A shallow protein surface that mixes aromatic rings with charged and polar groups poses a double problem: a binder has to cover the rings closely while leaving the polar groups with partners. The target here is DNA-3-methyladenine glycosylase 2 from Enterobacteriaceae, and the binder is a 68-residue helical minibinder. Structures and effects on binding all come from computation, and none is measured.

Target sequence: MRLPGCVDAFEQGVRAILGQLVSVAMAAKLTAKVAHAYGNTLEDAPEYVCFPSPEELANADPLHLKTLGMPLKRAEALIHLAHATLEGTLATTAPADIEQGVKQLQTFPGIGRWTANYFALRGWQAKDVFLPDDYLIKQRFPGMTPAQIRRYAERWKPWRSYALLHIWYTDGWQPSVDGEIAGIQ

Starting binder: SEEEDEEIVERQLEALMQEFMSAKASGDKRKSREILEEQKERLERLAKKYDSPSIQAMLPLLEDMLAQ

Computed backbone of the complex, before any changes:
Amino acid sequence: MRLPGCVDAFEQGVRAILGQLVSVAMAAKLTAKVAHAYGNTLEDAPEYVCFPSPEELANADPLHLKTLGMPLKRAEALIHLAHATLEGTLATTAPADIEQGVKQLQTFPGIGRWTANYFALRGWQAKDVFLPDDYLIKQRFPGMTPAQIRRYAERWKPWRSYALLHIWYTDGWQPSVDGEIAGIQ
Amino acid sequence: SEEEDEEIVERQLEALMQEFMSAKASGDKRKSREILEEQKERLERLAKKYDSPSIQAMLPLLEDMLAQ
Repeated sequence: MRLPGCVDAFEQGVRAILGQLVSVAMAAKLTAKVAHAYGNTLEDAPEYVCFPSPEELANADPLHLKTLGMPLKRAEALIHLAHATLEGTLATTAPADIEQGVKQLQTFPGIGRWTANYFALRGWQAKDVFLPDDYLIKQRFPGMTPAQIRRYAERWKPWRSYALLHIWYTDGWQPSVDGEIAGIQ
Repeated sequence: SEEEDEEIVERQLEALMQEFMSAKASGDKRKSREILEEQKERLERLAKKYDSPSIQAMLPLLEDMLAQ
């Protein structure tokens, strides 16, 4: 359990790392285990646990994090993210150049293209990112490769984040059939 | 200049998206659709007036949102 309004760029980075290669339900369970193990209680609301601070995760034992149900590499990625936050290396507000910021994030251990763009979306509120490798997005574009999905999404530049959210939150969403690909169903 | 006019229009379009997402998040499907429908005609006029890729790209996005 966490308080509304405690969400920040560090928390979004942790959530992005914990969401790698697992279902939404499994990511939520793992996030709750991390918050329970490392989060602080509030004196006047002890039934609520705040999300762990960068200090708390930077000092974590990676083997203990692994016992919560993540690979050791993911535990090490979390600890590195915490250190980067404390050192000021993680941009906690949107950089002027989102694309370069996404490239910089990918230099962090355990942060690949999906994780960096997901963080840009959630942590920086970037307006023009897309997630062609996302499990749900791939299900919305049956028969298309990530490269084909990325090319399809170019029609929404520079608003791709809004298109992404629309697709995520619209049950039954389908790509349009246009004149160049008519009859491909 | 036209760049200044286009920047103002671009900010207005972002505000429109925020208003739409807020209505959608509250579960008010009628209001969210009305927001887009009221703005569609305006956006079509803006796209004719301004030769801006940002403004031009918003129209097909809005049309997709209205269709689904």

The site comprises target residues R155, W156, Y162, A163, L165, H166 and Y169 in helices, and K127, K157, P158, W159, T170, G172, W173 and Q174 in loops. The binder meets it with helices 1 and 3 and its final residue. Each step edits the parent, meaning the best design so far, and is compared with it.

## Step 1: S54F

Scoring of S54F against the target places it far below the parent in predicted binding. Binder S54, in helix 3, lies against target P158 and W159 and makes a backbone hydrogen bond to W159. The variant has no reliable pose, but a plausible reading is that a phenyl ring cannot fit so close to this loop.

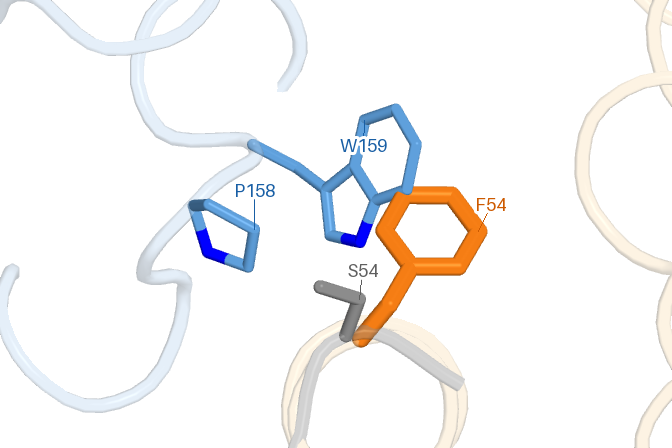
S54F is laid onto the parent's pose beside target P158 and W159, with the old side chain gray, the new one orange and target residues blue. Dashes in these pictures mark polar contacts in a single prediction; the text counts only contacts that most of the models share.

## Step 2: A57G

A57G leaves the design a stronger predicted binder. Binder A57, in helix 3, only grazes target R155, K157, P158 and W159, and glycine's contacts are similarly faint. Elsewhere, binder L13 gains packing on target W159, while K24 hydrogen-bonds to target H166 and Q68 packs against it. Binder S54 loses its contact with P158. Removing the methyl group may let the helices settle differently on the target. A57G is carried forward.

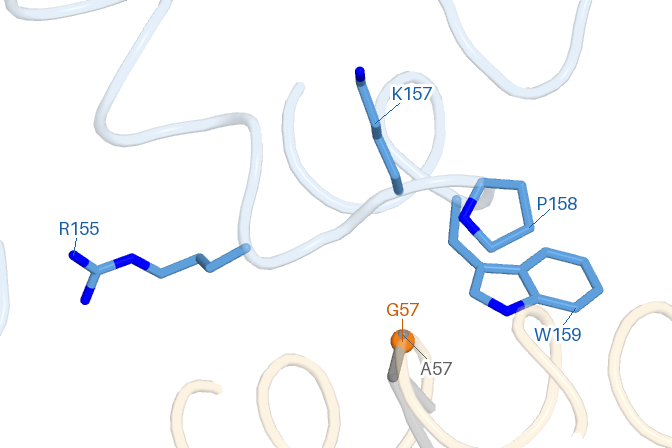
A57G is shown with target R155, K157, P158 and W159.

## Step 3: L61I

After L61I, the binder is expected to hold the target more loosely than the parent does. Binder L61, in helix 3, packs on target W156 and A163. Isoleucine keeps both and adds W159, but binder Q68 loses its packing on target H166. Branching nearer the backbone may suit this spot less well, despite the added contact.

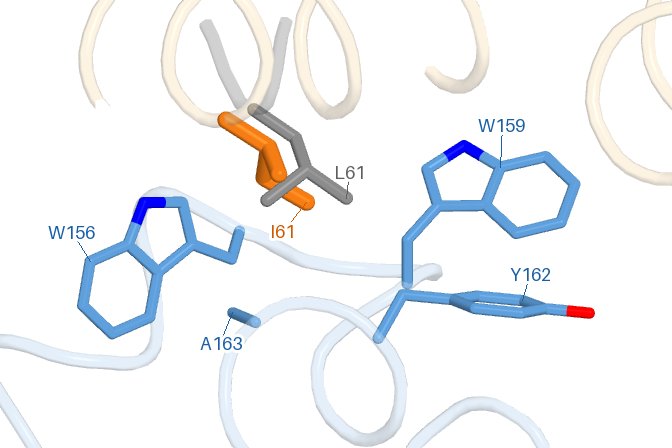
L61I is shown with target W156, W159, Y162 and A163.

## Step 4: M65N

For the M65N variant, computed binding is weaker than the parent's. Binder M65, in helix 3, packs on target H166, whereas asparagine hydrogen-bonds to H166 and T170. Binder K24 and D64 both lose their hydrogen bonds to H166, and Q68 shifts its packing from H166 to T170. The new bonds apparently do not repay the disturbance around the histidine.

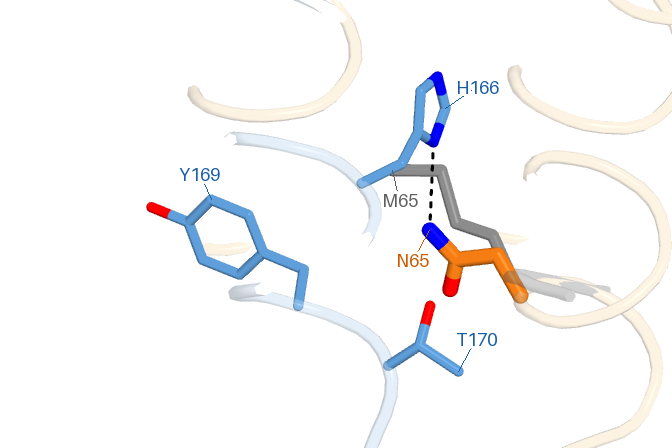
M65N is shown with target H166, Y169 and T170, the old binder laid onto the new pose.

## Step 5: E10Y and E14D

The E10Y, E14D variant is predicted to bind better. In the parent's helix 1, E10 forms a salt bridge with target K127, and both glutamates lie against target W159. Now Y10 packs on P158 and W159, while D14 takes over the salt bridge, keeps the W159 contact, and packs on and hydrogen-bonds to target Y162. The shorter acid seems well placed to serve both polar partners, though neither edit can be credited alone. Both are carried forward.

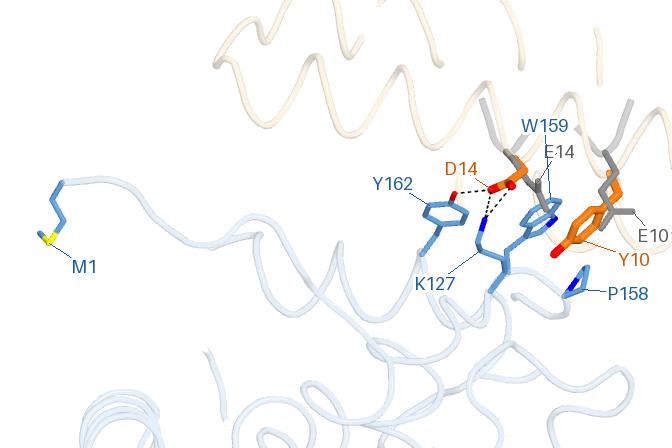
E10Y and E14D are shown with target K127, P158, W159 and Y162.

## Step 6: M21F

Scoring places M21F above the parent in predicted binding. In the parent, M21 of helix 1 packs only on target Y162, whereas phenylalanine spans Y162, L165 and H166. Binder L61 also gains contact with Y162, while K24 loses its hydrogen bond to H166. A broad, rigid ring probably covers this face of the target helix better than a flexible chain does. M21F is carried forward.

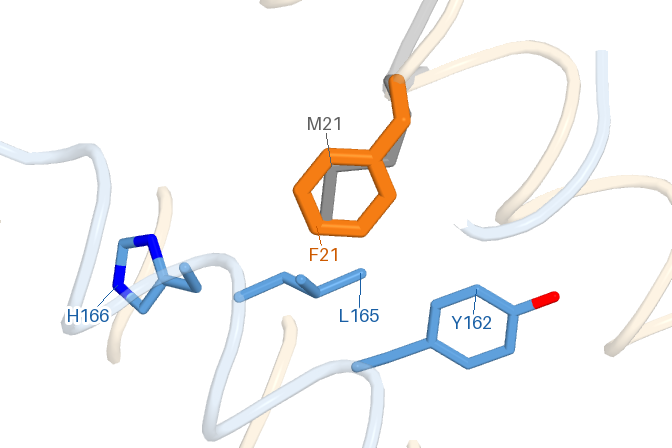
M21F is shown with target Y162, L165 and H166.

## Step 7: D14Y

D14Y leaves the design a far weaker predicted binder, with no dependable pose. Binder D14 pairs with target K127, hydrogen-bonds to Y162 and lies against W159. Tyrosine removes the charge and adds considerable bulk, and either could account for the loss.

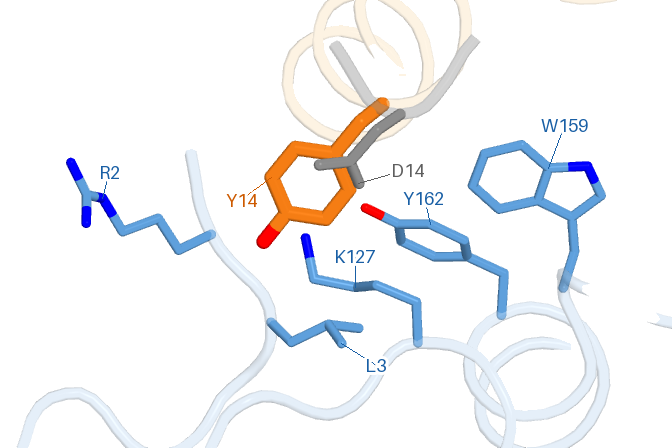
D14Y is laid onto the parent's pose near target K127, W159 and Y162.

## Step 8: F21N and D64L

After F21N and D64L, the modelled hold on the target is far looser than the parent's, and the pose is uncertain. Asparagine gives up the ring that covers target Y162, L165 and H166. In helix 3, leucine cannot make the hydrogen bonds that binder D64 forms with target H166 and W173. Their separate costs are unknown.

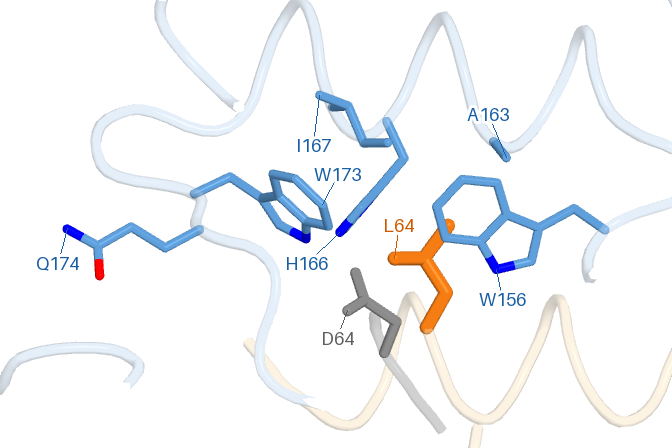
D64L is shown with target W156, A163, H166 and W173.

## Step 9: D14Y and K24L

With D14Y and K24L together, predicted binding is far weaker than the parent's. Binder Y14 only brushes target K127 and Y162. Further along helix 1, L24 trades lysine's hydrogen bond to target T170 for packing on H166 and Y169. The pose shifts: binder M65 reaches target Y162, but L13 leaves W159 and D64 loses its bonds to H166 and W173. D14Y is costly by itself in step 7, so this shows only that K24L does not rescue it.

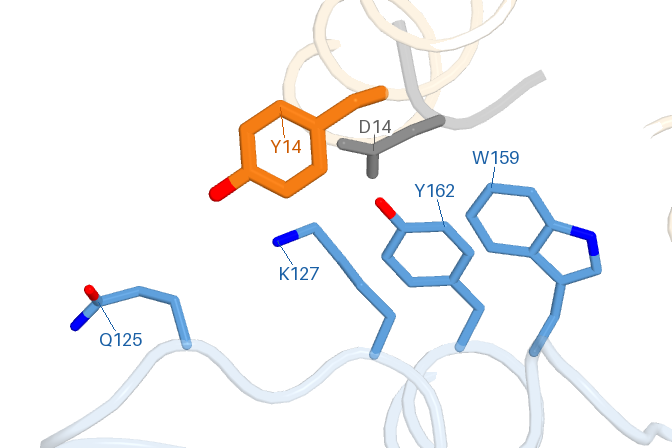
D14Y is shown with target Q125, K127, W159 and Y162.

## Step 10: M17Q and F21V

The M17Q, F21V variant is expected to bind far worse, and no trustworthy pose emerges. Binder M17 and F21, a turn apart in helix 1, both rest on target Y162. Making one polar and the other small likely strips nonpolar cover from that ring, although the two effects are not separated.

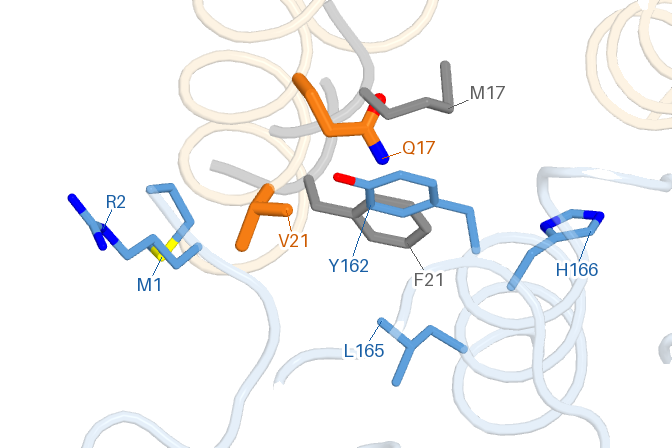
M17Q and F21V are laid onto the parent's pose near target Y162, L165 and H166.

## Step 11: S54A

Scoring puts S54A about level with the parent in predicted binding. Alanine keeps both the packing on target W159 and the backbone hydrogen bond to it. Together with step 1, this suggests that small size matters at binder position 54 and the hydroxyl does not. The parent keeps serine.

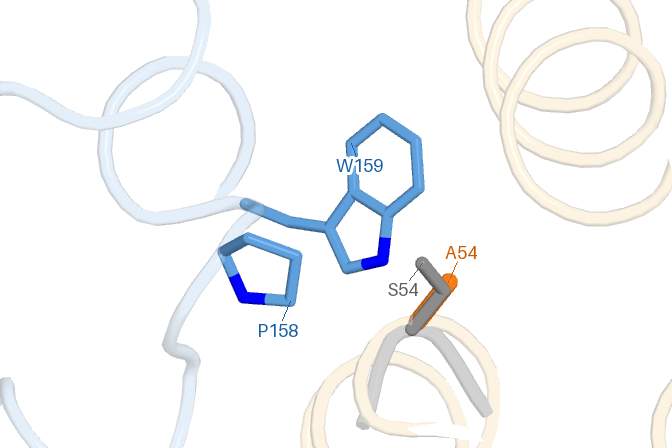
S54A is shown with target P158 and W159.

## Step 12: Y10F and D64Y

Y10F and D64Y leave the design a far weaker predicted binder, without a settled pose. Y10F keeps a ring of the kind that packs on target P158 and W159, removing only a hydroxyl. D64Y puts a large neutral group in place of the carboxylate bonded to target H166 and W173. That more drastic edit is the likelier cause, but it is not isolated.

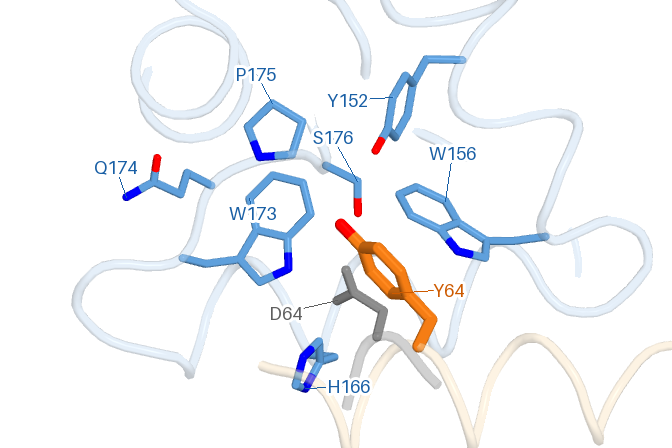
D64Y is shown with target W156, H166, W173 and Q174.

## Step 13: L61M

After L61M, the binder is predicted to grip far more loosely than the parent. Binder L61 now touches target W156, Y162 and A163, and methionine retains only Y162. Binder D14 also loses its packing on target K127. As with isoleucine, being nonpolar and similar in size seems insufficient without leucine's shape.

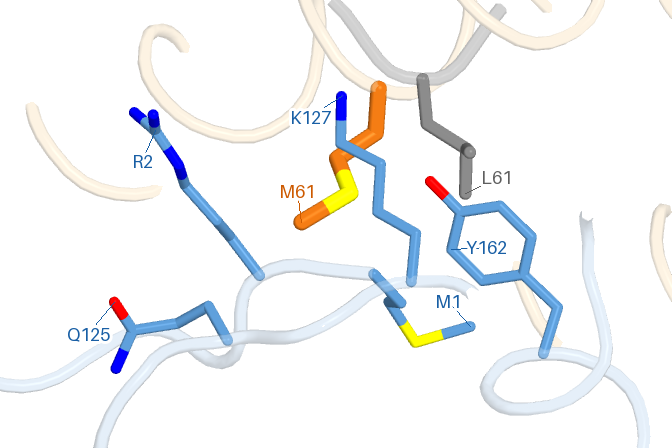
L61M is shown with target K127 and Y162, the old binder laid onto the new pose.

## Step 14: D14N and Q68E

For the variant with D14N and Q68E, computed binding is far weaker than the parent's, and no pose is convincing. Asparagine keeps the size of binder D14 but cannot form a salt bridge with target K127. Q68E charges the binder's last side chain, which packs on target H166 and W173 and hydrogen-bonds to the backbone of Q174. A need for charge at position 14 fits this result, but Q68E could also be responsible.

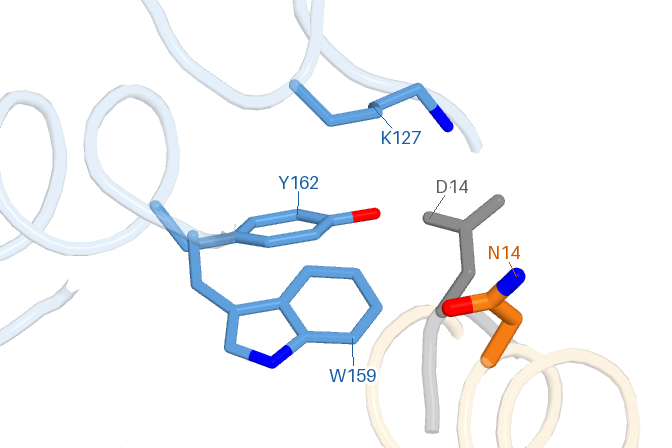
D14N is laid onto the parent's pose near target K127, W159 and Y162.

## Step 15: A25M and D64F

The A25M, D64F variant is predicted to bind far worse. Binder A25, in helix 1, has no steady contact, whereas methionine reaches target Y169. Binder F64 packs on target W156, A163, H166, I167 and W173 but gives up aspartate's hydrogen bonds. Binder L61 moves from W156 to W159, and L13 and S54 lose their packing on W159. The new nonpolar contacts seem to come at the expense of the existing fit, though neither edit is tested alone.

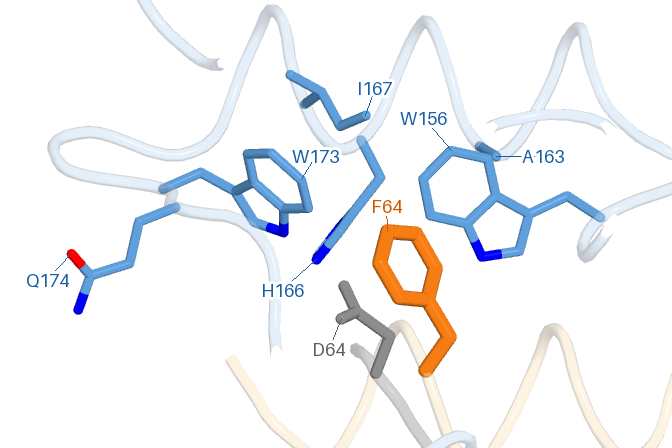
D64F is shown with target W156, A163, H166, I167 and W173.

## Step 16: Y10R

Scoring places Y10R roughly level with the parent in predicted binding. Arginine loses tyrosine's contact with target P158 but still lies against W159, as its long chain and flat guanidinium group allow. An aromatic ring thus appears optional at binder position 10. The parent keeps tyrosine.

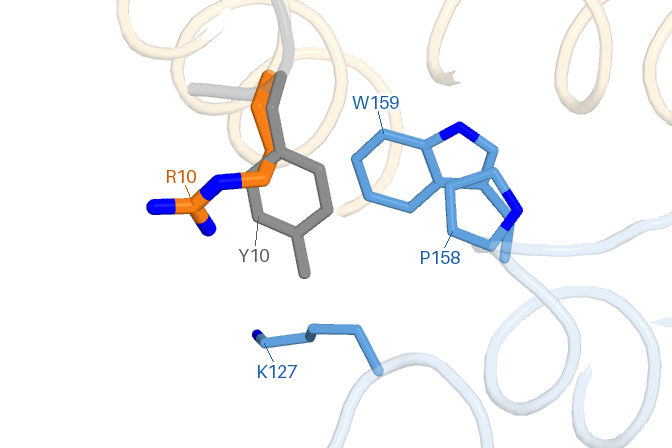
Y10R is shown with target K127, P158 and W159.

## Step 17: Y10E and F21M

Y10E and F21M, which restore two starting residues, leave the design a far weaker predicted binder. Binder E10 touches target W159 but not P158, and M21 keeps only L165, losing Y162 and H166. Binder D64 leaves target H166 and W173 and hydrogen-bonds to W156 instead. Step 6 suggests that losing the phenylalanine contributes, while the share of Y10E is unknown.

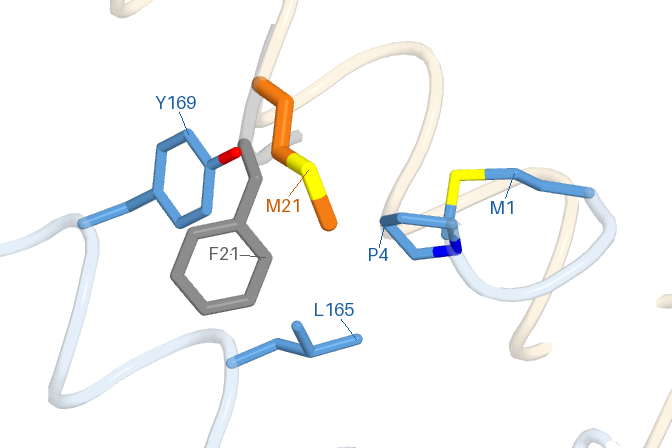
F21M is shown with target L165 and Y169, the old binder laid onto the new pose.

## Step 18: L61H

After L61H, the modelled hold on the target is far looser than the parent's, with no reliable pose. Histidine brings a flat, polar ring to where binder L61 fits against target W156, Y162 and A163. It probably matches this nonpolar spot in neither shape nor polarity.

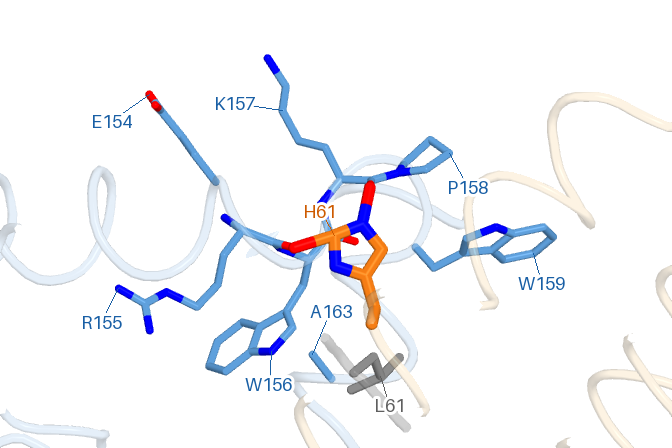
L61H is shown with target W156, P158, W159 and A163.

## The resulting design

The best design overall comes from step 6 and carries E10Y, E14D, M21F and A57G. It is predicted to bind far better than the starting binder, and its interface is modelled with confidence.

Final binder: SEEEDEEIVYRQLDALMQEFFSAKASGDKRKSREILEEQKERLERLAKKYDSPSIQGMLPLLEDMLAQ

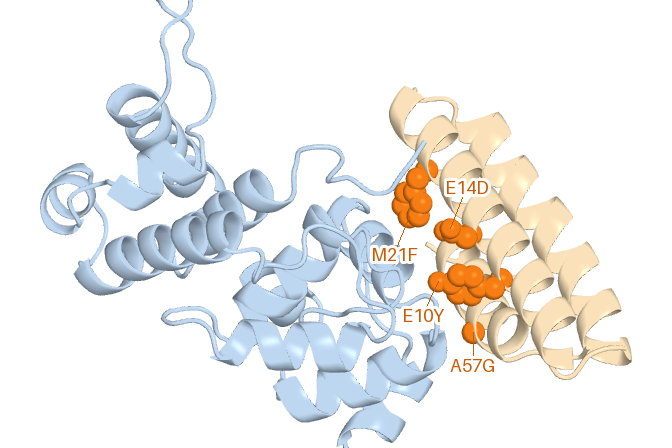
The final complex has the target in pale blue, the binder in pale orange and the side chains that differ from the start as orange spheres.

## What this target wants

The predictions favor close nonpolar cover of the target's rings. On the binder, phenylalanine at 21 spans target Y162, L165 and H166, with M17 alongside on Y162. Leucine at 61 fits W156, Y162 and A163 better than isoleucine, methionine or histidine. Methionine at 65 is preferred to asparagine against H166.

Around target W159, which binder L13 and M58 help cover, the predictions favor small residues in helix 3: serine or alanine at 54, and glycine over alanine at 57. Position 10 accepts tyrosine or arginine.

The favored polar anchors are binder D14, paired with target K127 and Y162, and D64, bonded to H166 and W173. Every variant that replaces either is predicted to bind far worse, although D64 is only ever changed alongside another residue. Binder K24 and Q68 add hydrogen bonds to target T170 and Q174, but their individual worth is untested. On these predictions, the things to avoid are bulk at 54, reshaping at 61, and trading the aspartates' polar bonds for extra nonpolar contact.